User: The target is a bacterial MaoC-like domain-containing protein: MNGMSKQVYYEDIQIGYTLPVLIKHPTPRQLVMWAGASGEFSEMHYDKDFALRMGFPGIIVHGMLMASFLAQLITNWMGECGNLKKIKTVNRQFVLVDQEIYCNGKVIEKYEKDNEHLIKFEIWVEDQKRERCVTGEAIVSLTSQEMN

The starting antibody Fv, with heavy (HC) and light (LC) chains each numbered sequentially: VH: QVQLQQSDAELVKPGASVKISCKASGYSFTEFAMHWVKQKPEQGLEWIGYIDPEDGEAKYNEKFKGKATLTADKSSSTAYMQLNSLTSEDSAVYFCKMDEFLYWGQGTTLTVSS VL: DIVMTQSQKFMSTSLGNRVSVTCKASQNVGSNLAWFQQKPGQSPKTLIYSASTRFSGVPDRFTGSGSGTDFTLTINNVQSEDLAEYFCQQDYDYPLTFGGGTKLEIK

In silico complex, binder last:
């Protein structure tokens, strides 16, 4: 499946372009794997009693795991020759483990700086109620398509 | 056992400044924004703004820009709100609040009296 | 700014009754709505978030419903300890805004 990468060129992208939605379903096992890889061992991500005492109805997904899904949304799209230069997110609402979420992106700015061709995205994660649980921005450099 | 412990009540003169503290315990301080809310009898609740303790960035209600300054100290797990150029209209109870709706501090009563 | 309106400032009821507190947003806020309870002399406590999700430790007799612009907090089997003021708050957009509050009296 991954052998069918398409190169995305700067000239092909217009403001308002929307990325294909990336659907994720964070499981308890995935949260454990993320904690081990990232070092984020706050108890609300694996200890249900702790999460309940904090007022959550259950275990919640790491904010940075959701940010990593948004990074994946971008990198899956941009191809091998693109570069994710910056990603910044704000957690607006928690996500319970075992809930389906939807990662979205939309081009809001296109510009050149320091010989780089840059695309700025508005990015966000939605839950099943279409509430934005994470919002943010990302900046990607793309290859320019030149005439041969 | 999340706790937000606010500093004691303040009695101050008009024109002064005050700094109210909110010490967090029982959770990872940098994972949640700290919000501030003003409550006056008969006027209800007003959102002042938040501070993101991870990067120190704040967002303010336009009504409180120039009046309030929000900061946070990661090492002490404490958020601060400074109120400047105090008038009688600033007399209120001020709450810190974990995230947009999770836990509230006990409140700090500010009285501005000439 | 999004205006949150609680049309009833005062409500009176008897023990065991069902009461509904309403909240209306001036624009669509989806499910980005919380309910708080403030008992006399105390700080607010969270009852409901995301319009219908009970906060941990909140009794089942409290339920939230609605989406978009019209929201309801329903208290079934009202108990004497439910004497409080109830506020809605939208968290859809900044600035966060609160309803004016509804004071519940228990006969």
């Amino acid at each position: 499946m991954n052998g069918m990468s398409k190169q995305v060129y700067y000239e092909d992208i217009q403001i308002g372009y929307t990325l294909p939605v990336l659907i994720k379903h964070p499981t308890p096992r995935q949260l454990v794997m993320w904690a081990g890889a990232s070092g984020e061992f706050s108890e609300m991500h694996y200890d249900k009693d702790f999460a309940l005492r904090m007022g959550f109805p259950g275990i919640i997904v790491h904010g940075m795991l959701m940010a990593s899904f948004l990074a994946q949304l971008i990198t899956n799209w941009m191809g091998e020759c693109g570069n994710l230069k910056k990603i910044k997110t704000v957690n607006r609402q928690f996500v319970l483990v075992d809930q389906e979420i939807y990662c979205n992106g939309k081009v809001i700015e296109k510009y050149e700086k320091d010989n780089e061709h840059l695309i700025k995205f508005e990015i966000w994660v939605e839950d099943q109620k279409r509430e934005r649980c994470v919002t943010g921005e990302a900046i990607v450099s793309l290859t320019s398509q030149e005439m041969n | 056992q999340v706790q937000l412990q606010q500093s004691d009540a303040e009695l101050v003169k008009p024109g002064a400044s005050v700094k109210i503290s909110c010490k967090a315990s029982g959770y990872s301080f940098t994972e949640f924004a700290m919000h501030w809310v003003k409550q006056k009898p008969e006027q209800g609740l007003e959102w002042i703004g938040y501070i993101d303790p991870e990067d120190g960035e704040a967002k303010y209600n336009e009504k409180f820009k120039g009046k309030a300054t929000l900061t946070a100290d990661k090492s002490s797990s404490t958020a601060y709100m400074q109120l400047n150029s105090l008038t009688s209209e600033d007399s209120a109870v001020y709450f810190c609040k974990m995230d947009e709706f999770l836990y509230w501090g006990q409140g700090t009563t500010l009285t501005v009296s000439s | 700014d999004i205006v949150m309106t609680q049309s009833q400032k005062f409500m009176s009821t008897s023990l065991g009754n069902r009461v509904s507190v309403t909240c209306k947003a001036s624009q669509n806020v989806g499910s980005n709505l919380a309910w708080f309870q403030q008992k006399p002399g105390q700080s607010p406590k969270t009852l409901i978030y995301s319009a219908s999700t009970r906060f941990s430790g909140v009794p089942d007799r409290f339920t939230g419903s609605g989406s978009g612009t019209d929201f309801t907090l329903t208290i079934n089997n009202v108990q004497s300890e439910d004497l409080a003021e109830y506020f809605c708050q939208q968290d859809y957009d900044y600035p966060l805004t609160f309803g004016g509050g509804t004071k519940l009296e228990i006969k």

Every structure and effect here comes from prediction, with no binding measured.

What happens with proline in place of LC Ser31, glutamate in place of LC Asn32 and leucine in place of LC Phe55?

Advisor: This mutant is predicted to be helpful and becomes the reference. Pro31, like the serine, rests against target Glu131. Glu32 adds a hydrogen bond to the target's Arg132 backbone, though it brings a like charge near Glu131. Leu55 trades target Gly55 for Phe94, plausibly a better hydrophobic partner.

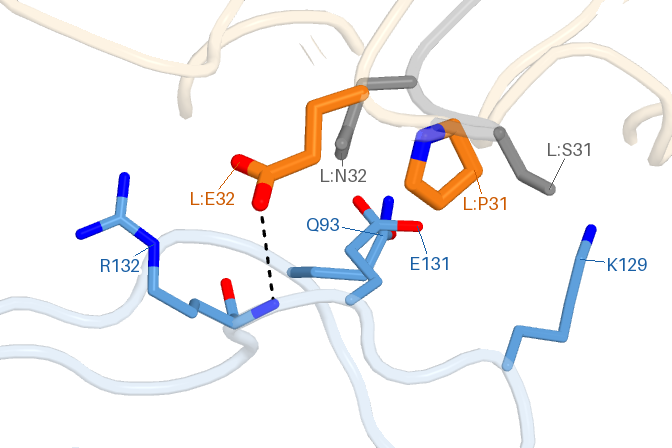
LC Glu32 and Pro31 by target Glu131 and Arg132, with old side chains gray, new ones orange and target residues blue. Dashes in these pictures mark polar contacts in a single prediction; the text follows the consensus of the predictions, so the two can differ.

User: And asparagine in place of both LC Ser52 and LC Asp91?

Advisor: The pair is predicted to be helpful and is kept. Asn52 preserves the hydrogen bond to target Lys129. Asn91 retains the backbone hydrogen bond to target Arg92 while removing a negative charge near target Glu131, which probably eases repulsion.

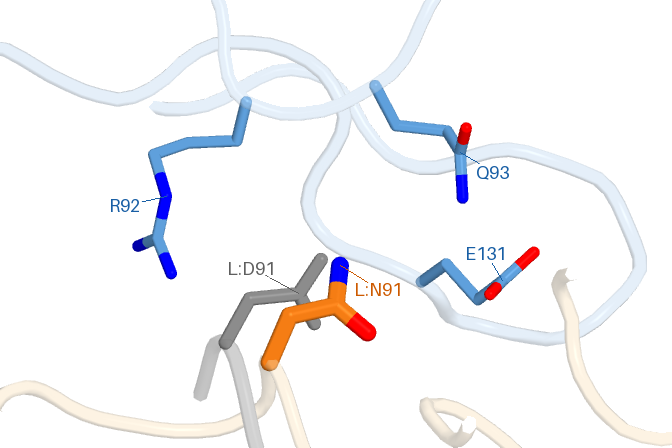
Asparagine in place of LC Asp91, with target Arg92, Gln93 and Glu131.

User: What about proline in place of HC Ala33, glycine in place of HC Asp99 and serine in place of LC Pro31?

Advisor: These are predicted to be helpful, giving a new reference. Pro33 meets target Asn91, which alanine did not steadily reach, and neighboring HC Phe32 gains target Ile60. Gly99 gives up a marginal contact with Asn91, while the restored Ser31 loses target Lys129 and only grazes Glu131. A better seated first HC loop may be the benefit.

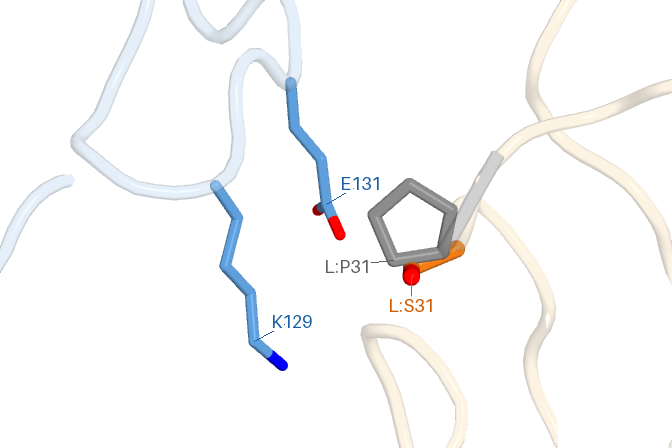
Serine in place of LC Pro31, with target Lys129 and Glu131.

User: How about isoleucine in place of HC Leu102, tyrosine in place of LC Glu32 and leucine in place of LC Asp93?

Advisor: Together they are predicted to be helpful and are carried forward. Tyr32 lies against target Glu131 and hydrogen bonds to the Arg132 backbone, with no negative charge, which may suit that acidic neighbor. Ile102 keeps target Phe56 and Phe94, and Leu93, like the aspartate, hardly reaches target Arg92.

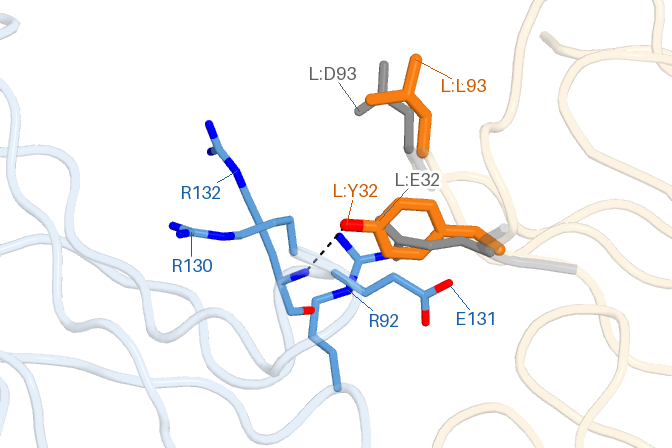
Tyrosine in place of LC Glu32 and leucine in place of LC Asp93, near target Arg92, Glu131 and Arg132.

User: Suppose we put aspartate in place of HC Glu57, glutamate in place of HC Phe101 and leucine in place of LC Tyr49?

Advisor: That is predicted to be very harmful, so the reference stands. Glu101 gains a hydrogen bond to the target's Phe94 backbone, but sets a charge where an aromatic ring lay, probably a poor exchange. Leu49 keeps target Phe94 but loses Pro57 and Gln93. Position 57 remains peripheral.

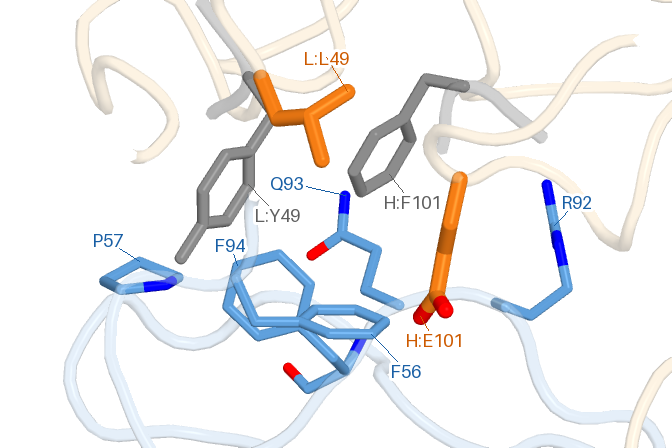
Glutamate in place of HC Phe101 and leucine in place of LC Tyr49, around target Pro57, Gln93 and Phe94.

User: What of serine in place of HC Phe32, glutamine in place of HC Asp55 and valine in place of HC Glu100?

Advisor: The combination is predicted to be severely harmful. It cannot be placed reliably on the target, so its contacts are unknown. In the reference, Phe32 fits against target Ile60, Asn91 and Phe94, while Asp55 and Glu100 form salt bridges with target Lys88 and Arg92. Removing the ring and both charges presumably leaves too little anchorage.

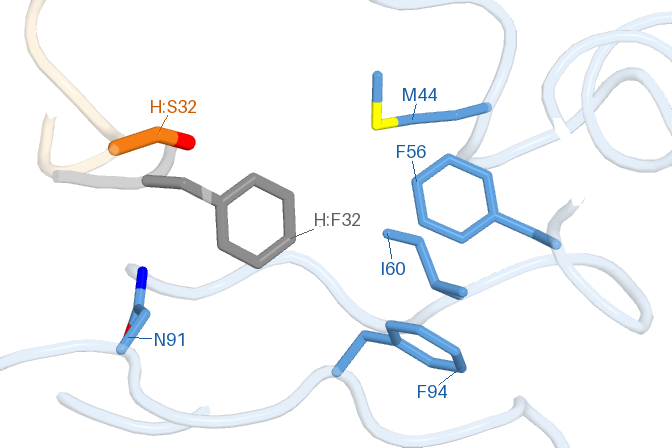
Serine in place of HC Phe32, overlaid on the reference pose by target Ile60, Asn91 and Phe94.

User: And glutamine in place of HC Glu57 with lysine in place of LC Ser50?

Advisor: This mutant is predicted to be strongly harmful. Lys50 forms a salt bridge with target Asp127 but forfeits serine's hydrogen bonds to target Lys129 and Glu131, suggesting that a small polar group fits better. Gln57 only brushes target Lys88, much as glutamate did.

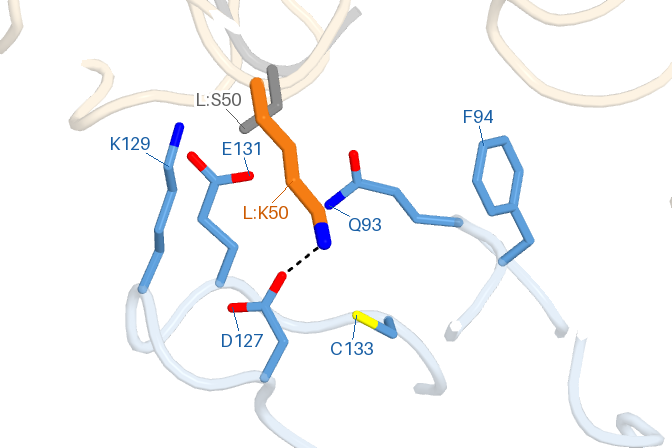
Lysine in place of LC Ser50, among target Gln93, Asp127, Lys129 and Glu131.

User: How do threonine in place of HC Ser28, glutamate in place of HC Met98 and phenylalanine in place of HC Tyr103 fare?

Advisor: They are predicted to be very harmful. Thr28 shifts a hydrogen bond from target Glu40 to Ser42, and Phe103 gains target Met54. Neither residue at 98 steadily contacts the target. These contacts explain little, though a charge at 98 might disturb the loop, as HC Ile102 loses target Phe94.

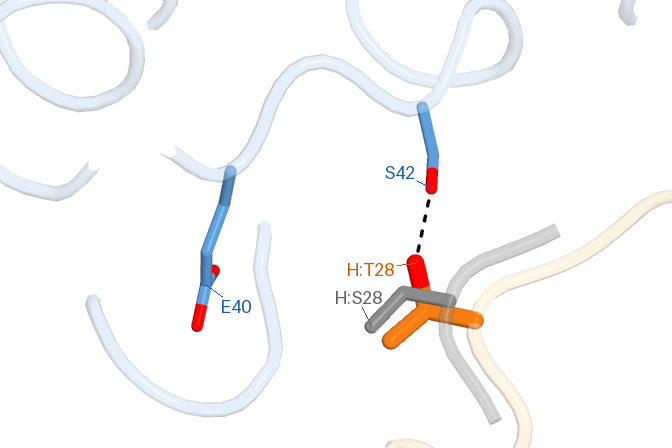
Threonine in place of HC Ser28, with target Glu40 and Ser42.

User: What about valine in place of HC Asp52, phenylalanine in place of HC Glu100 and leucine in place of HC Ile102?

Advisor: The set is predicted to be highly harmful. Val52 loses the salt bridge to target Lys88. Phe100 still lies along target Arg92 but cannot pair with its charge. Leu102 holds target Phe56 and lets go of Phe94. The lost charge pairing is a likely cause.

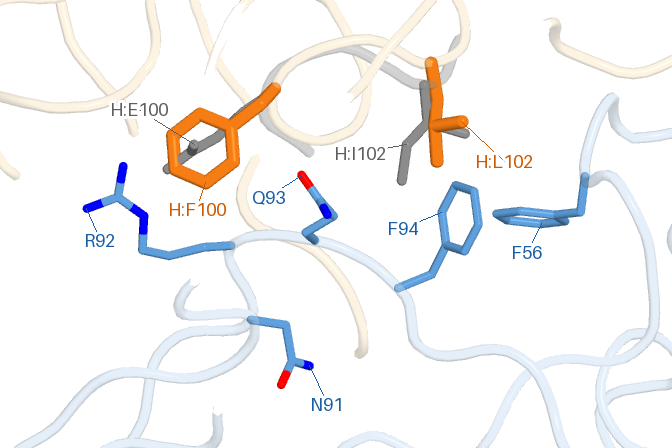
Leucine in place of HC Ile102 and phenylalanine in place of HC Glu100, by target Phe56, Arg92 and Phe94.

User: And isoleucine in place of HC Pro33, aspartate in place of LC Ser31 and methionine in place of LC Tyr49?

Advisor: These too are predicted to be very harmful. Ile33 meets target Val90 instead of Asn91, and HC Phe32 slips off target Ile60 and Asn91. Met49, like leucine earlier, keeps only target Phe94, so tyrosine's broad ring may matter. Asp31 makes just glancing contact with target Lys129 and Glu131.

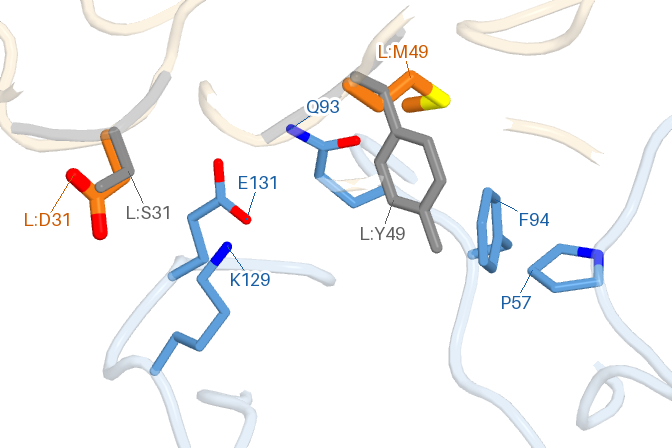
Methionine in place of LC Tyr49 and aspartate in place of LC Ser31, near target Pro57, Phe94 and Glu131.

User: What happens with aspartate in place of both HC Gly99 and HC Glu100, plus leucine in place of HC Ile102?

Advisor: The mutant is predicted to be strongly harmful. The shorter Asp100 keeps the salt bridge to target Arg92 but no longer lies along it. Leu102 retains both target phenylalanines. Asp99 grazes target Asn91 while HC Phe32 loses Asn91 and Ile60, hinting that glycine leaves useful room.

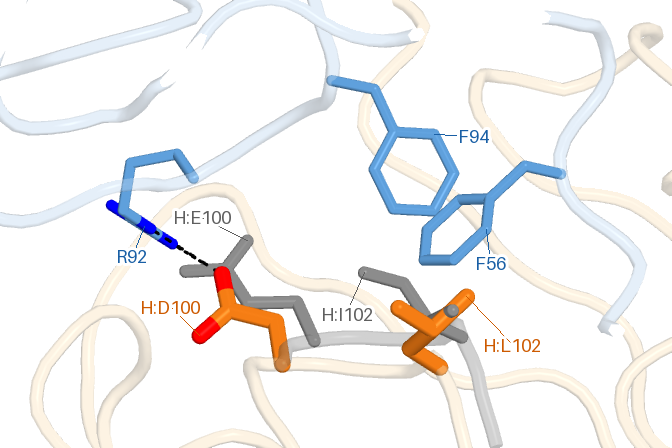
Leucine in place of HC Ile102 and aspartate in place of HC Glu100, with target Phe56, Arg92 and Phe94.

User: How about leucine in place of HC Phe32 and asparagine in place of HC Pro33?

Advisor: The pair is predicted to be very harmful. Leu32 has no lasting hold on the target, where phenylalanine spanned Ile60, Asn91 and Phe94. Asn33 leaves target Asn91 and scarcely reaches Val90. Hydrophobicity alone appears insufficient at 32, although the substitution at 33 may share the blame.

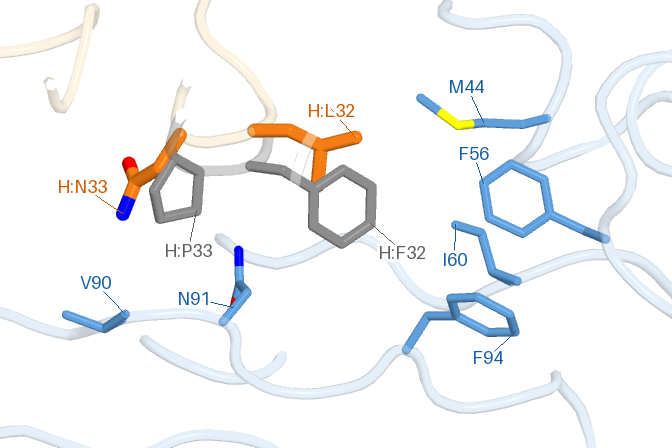
Leucine in place of HC Phe32 and asparagine in place of HC Pro33, around target Ile60, Asn91 and Phe94.

User: What of glutamine in place of HC Glu100, leucine in place of HC Ile102 and threonine in place of LC Asn91?

Advisor: This is predicted to be harmful, though less so than the other mutants altering Glu100. Gln100 stays along target Arg92 and replaces the salt bridge with hydrogen bonds, perhaps a partial compensation. Leu102 keeps target Phe56 and Phe94, and Thr91 keeps the backbone hydrogen bond to Arg92.

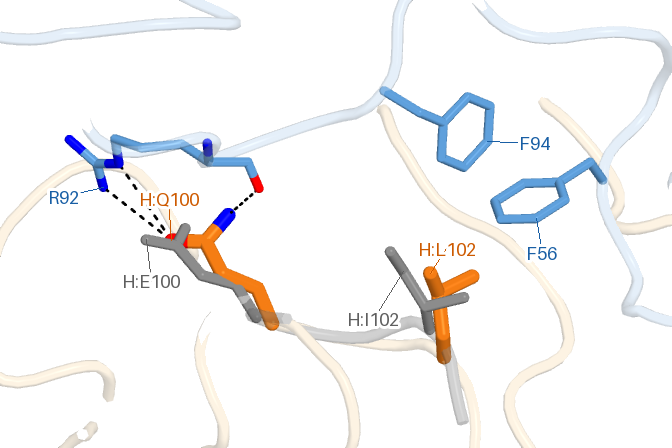
Leucine in place of HC Ile102 and glutamine in place of HC Glu100, with target Phe56, Arg92 and Phe94.

User: And valine in place of HC Asp52 with lysine in place of LC Ser31?

Advisor: These are predicted to be harmful. Val52 gives up the salt bridge to target Lys88, and HC Asp55 loses its own. HC Glu57 pairs with Lys88 instead, apparently without making up the difference. Lys31, like serine, only skims target Glu131.

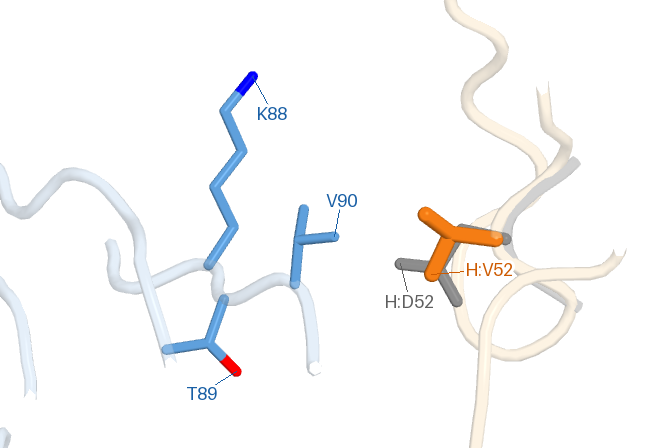
Valine in place of HC Asp52, with target Lys88, Thr89 and Val90.

User: Which design comes out best, and what does this target want?

Advisor: The fourth mutant, predicted to be far better than the start and with a confidently modelled interface. It carries HC Pro33, Gly99 and Ile102, and LC Tyr32, Asn52, Leu55, Asn91 and Leu93.

Its sequence is: VH: QVQLQQSDAELVKPGASVKISCKASGYSFTEFPMHWVKQKPEQGLEWIGYIDPEDGEAKYNEKFKGKATLTADKSSSTAYMQLNSLTSEDSAVYFCKMGEFIYWGQGTTLTVSS VL: DIVMTQSQKFMSTSLGNRVSVTCKASQNVGSYLAWFQQKPGQSPKTLIYSANTRLSGVPDRFTGSGSGTDFTLTINNVQSEDLAEYFCQQNYLYPLTFGGGTKLEIK

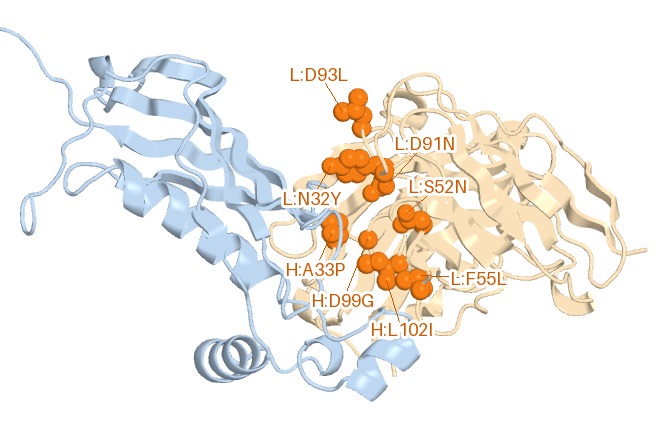
The final complex, target pale blue and binder pale orange, with side chains that differ from the start as orange spheres.

Substitutions always came in groups, so individual roles are inferred. The predictions favor covering target Phe94 and its neighbors with aromatic rings at HC 32, HC 101 and LC 49, supported by aliphatic side chains at HC 102 and LC 55. They favor proline at HC 33 against target Asn91, and glycine at HC 99.

Target Lys88 is best met by aspartates at HC 52 and 55, and target Arg92 by glutamate at HC 100, which offers both length and charge. Around target Lys129 and Glu131, the predictions favor neutral hydrogen bonders: LC Tyr32, Ser50, Asn52 and Asn91. They disfavor replacing the central rings, removing the HC acids that form salt bridges, and crowding target Glu131 with negative charge.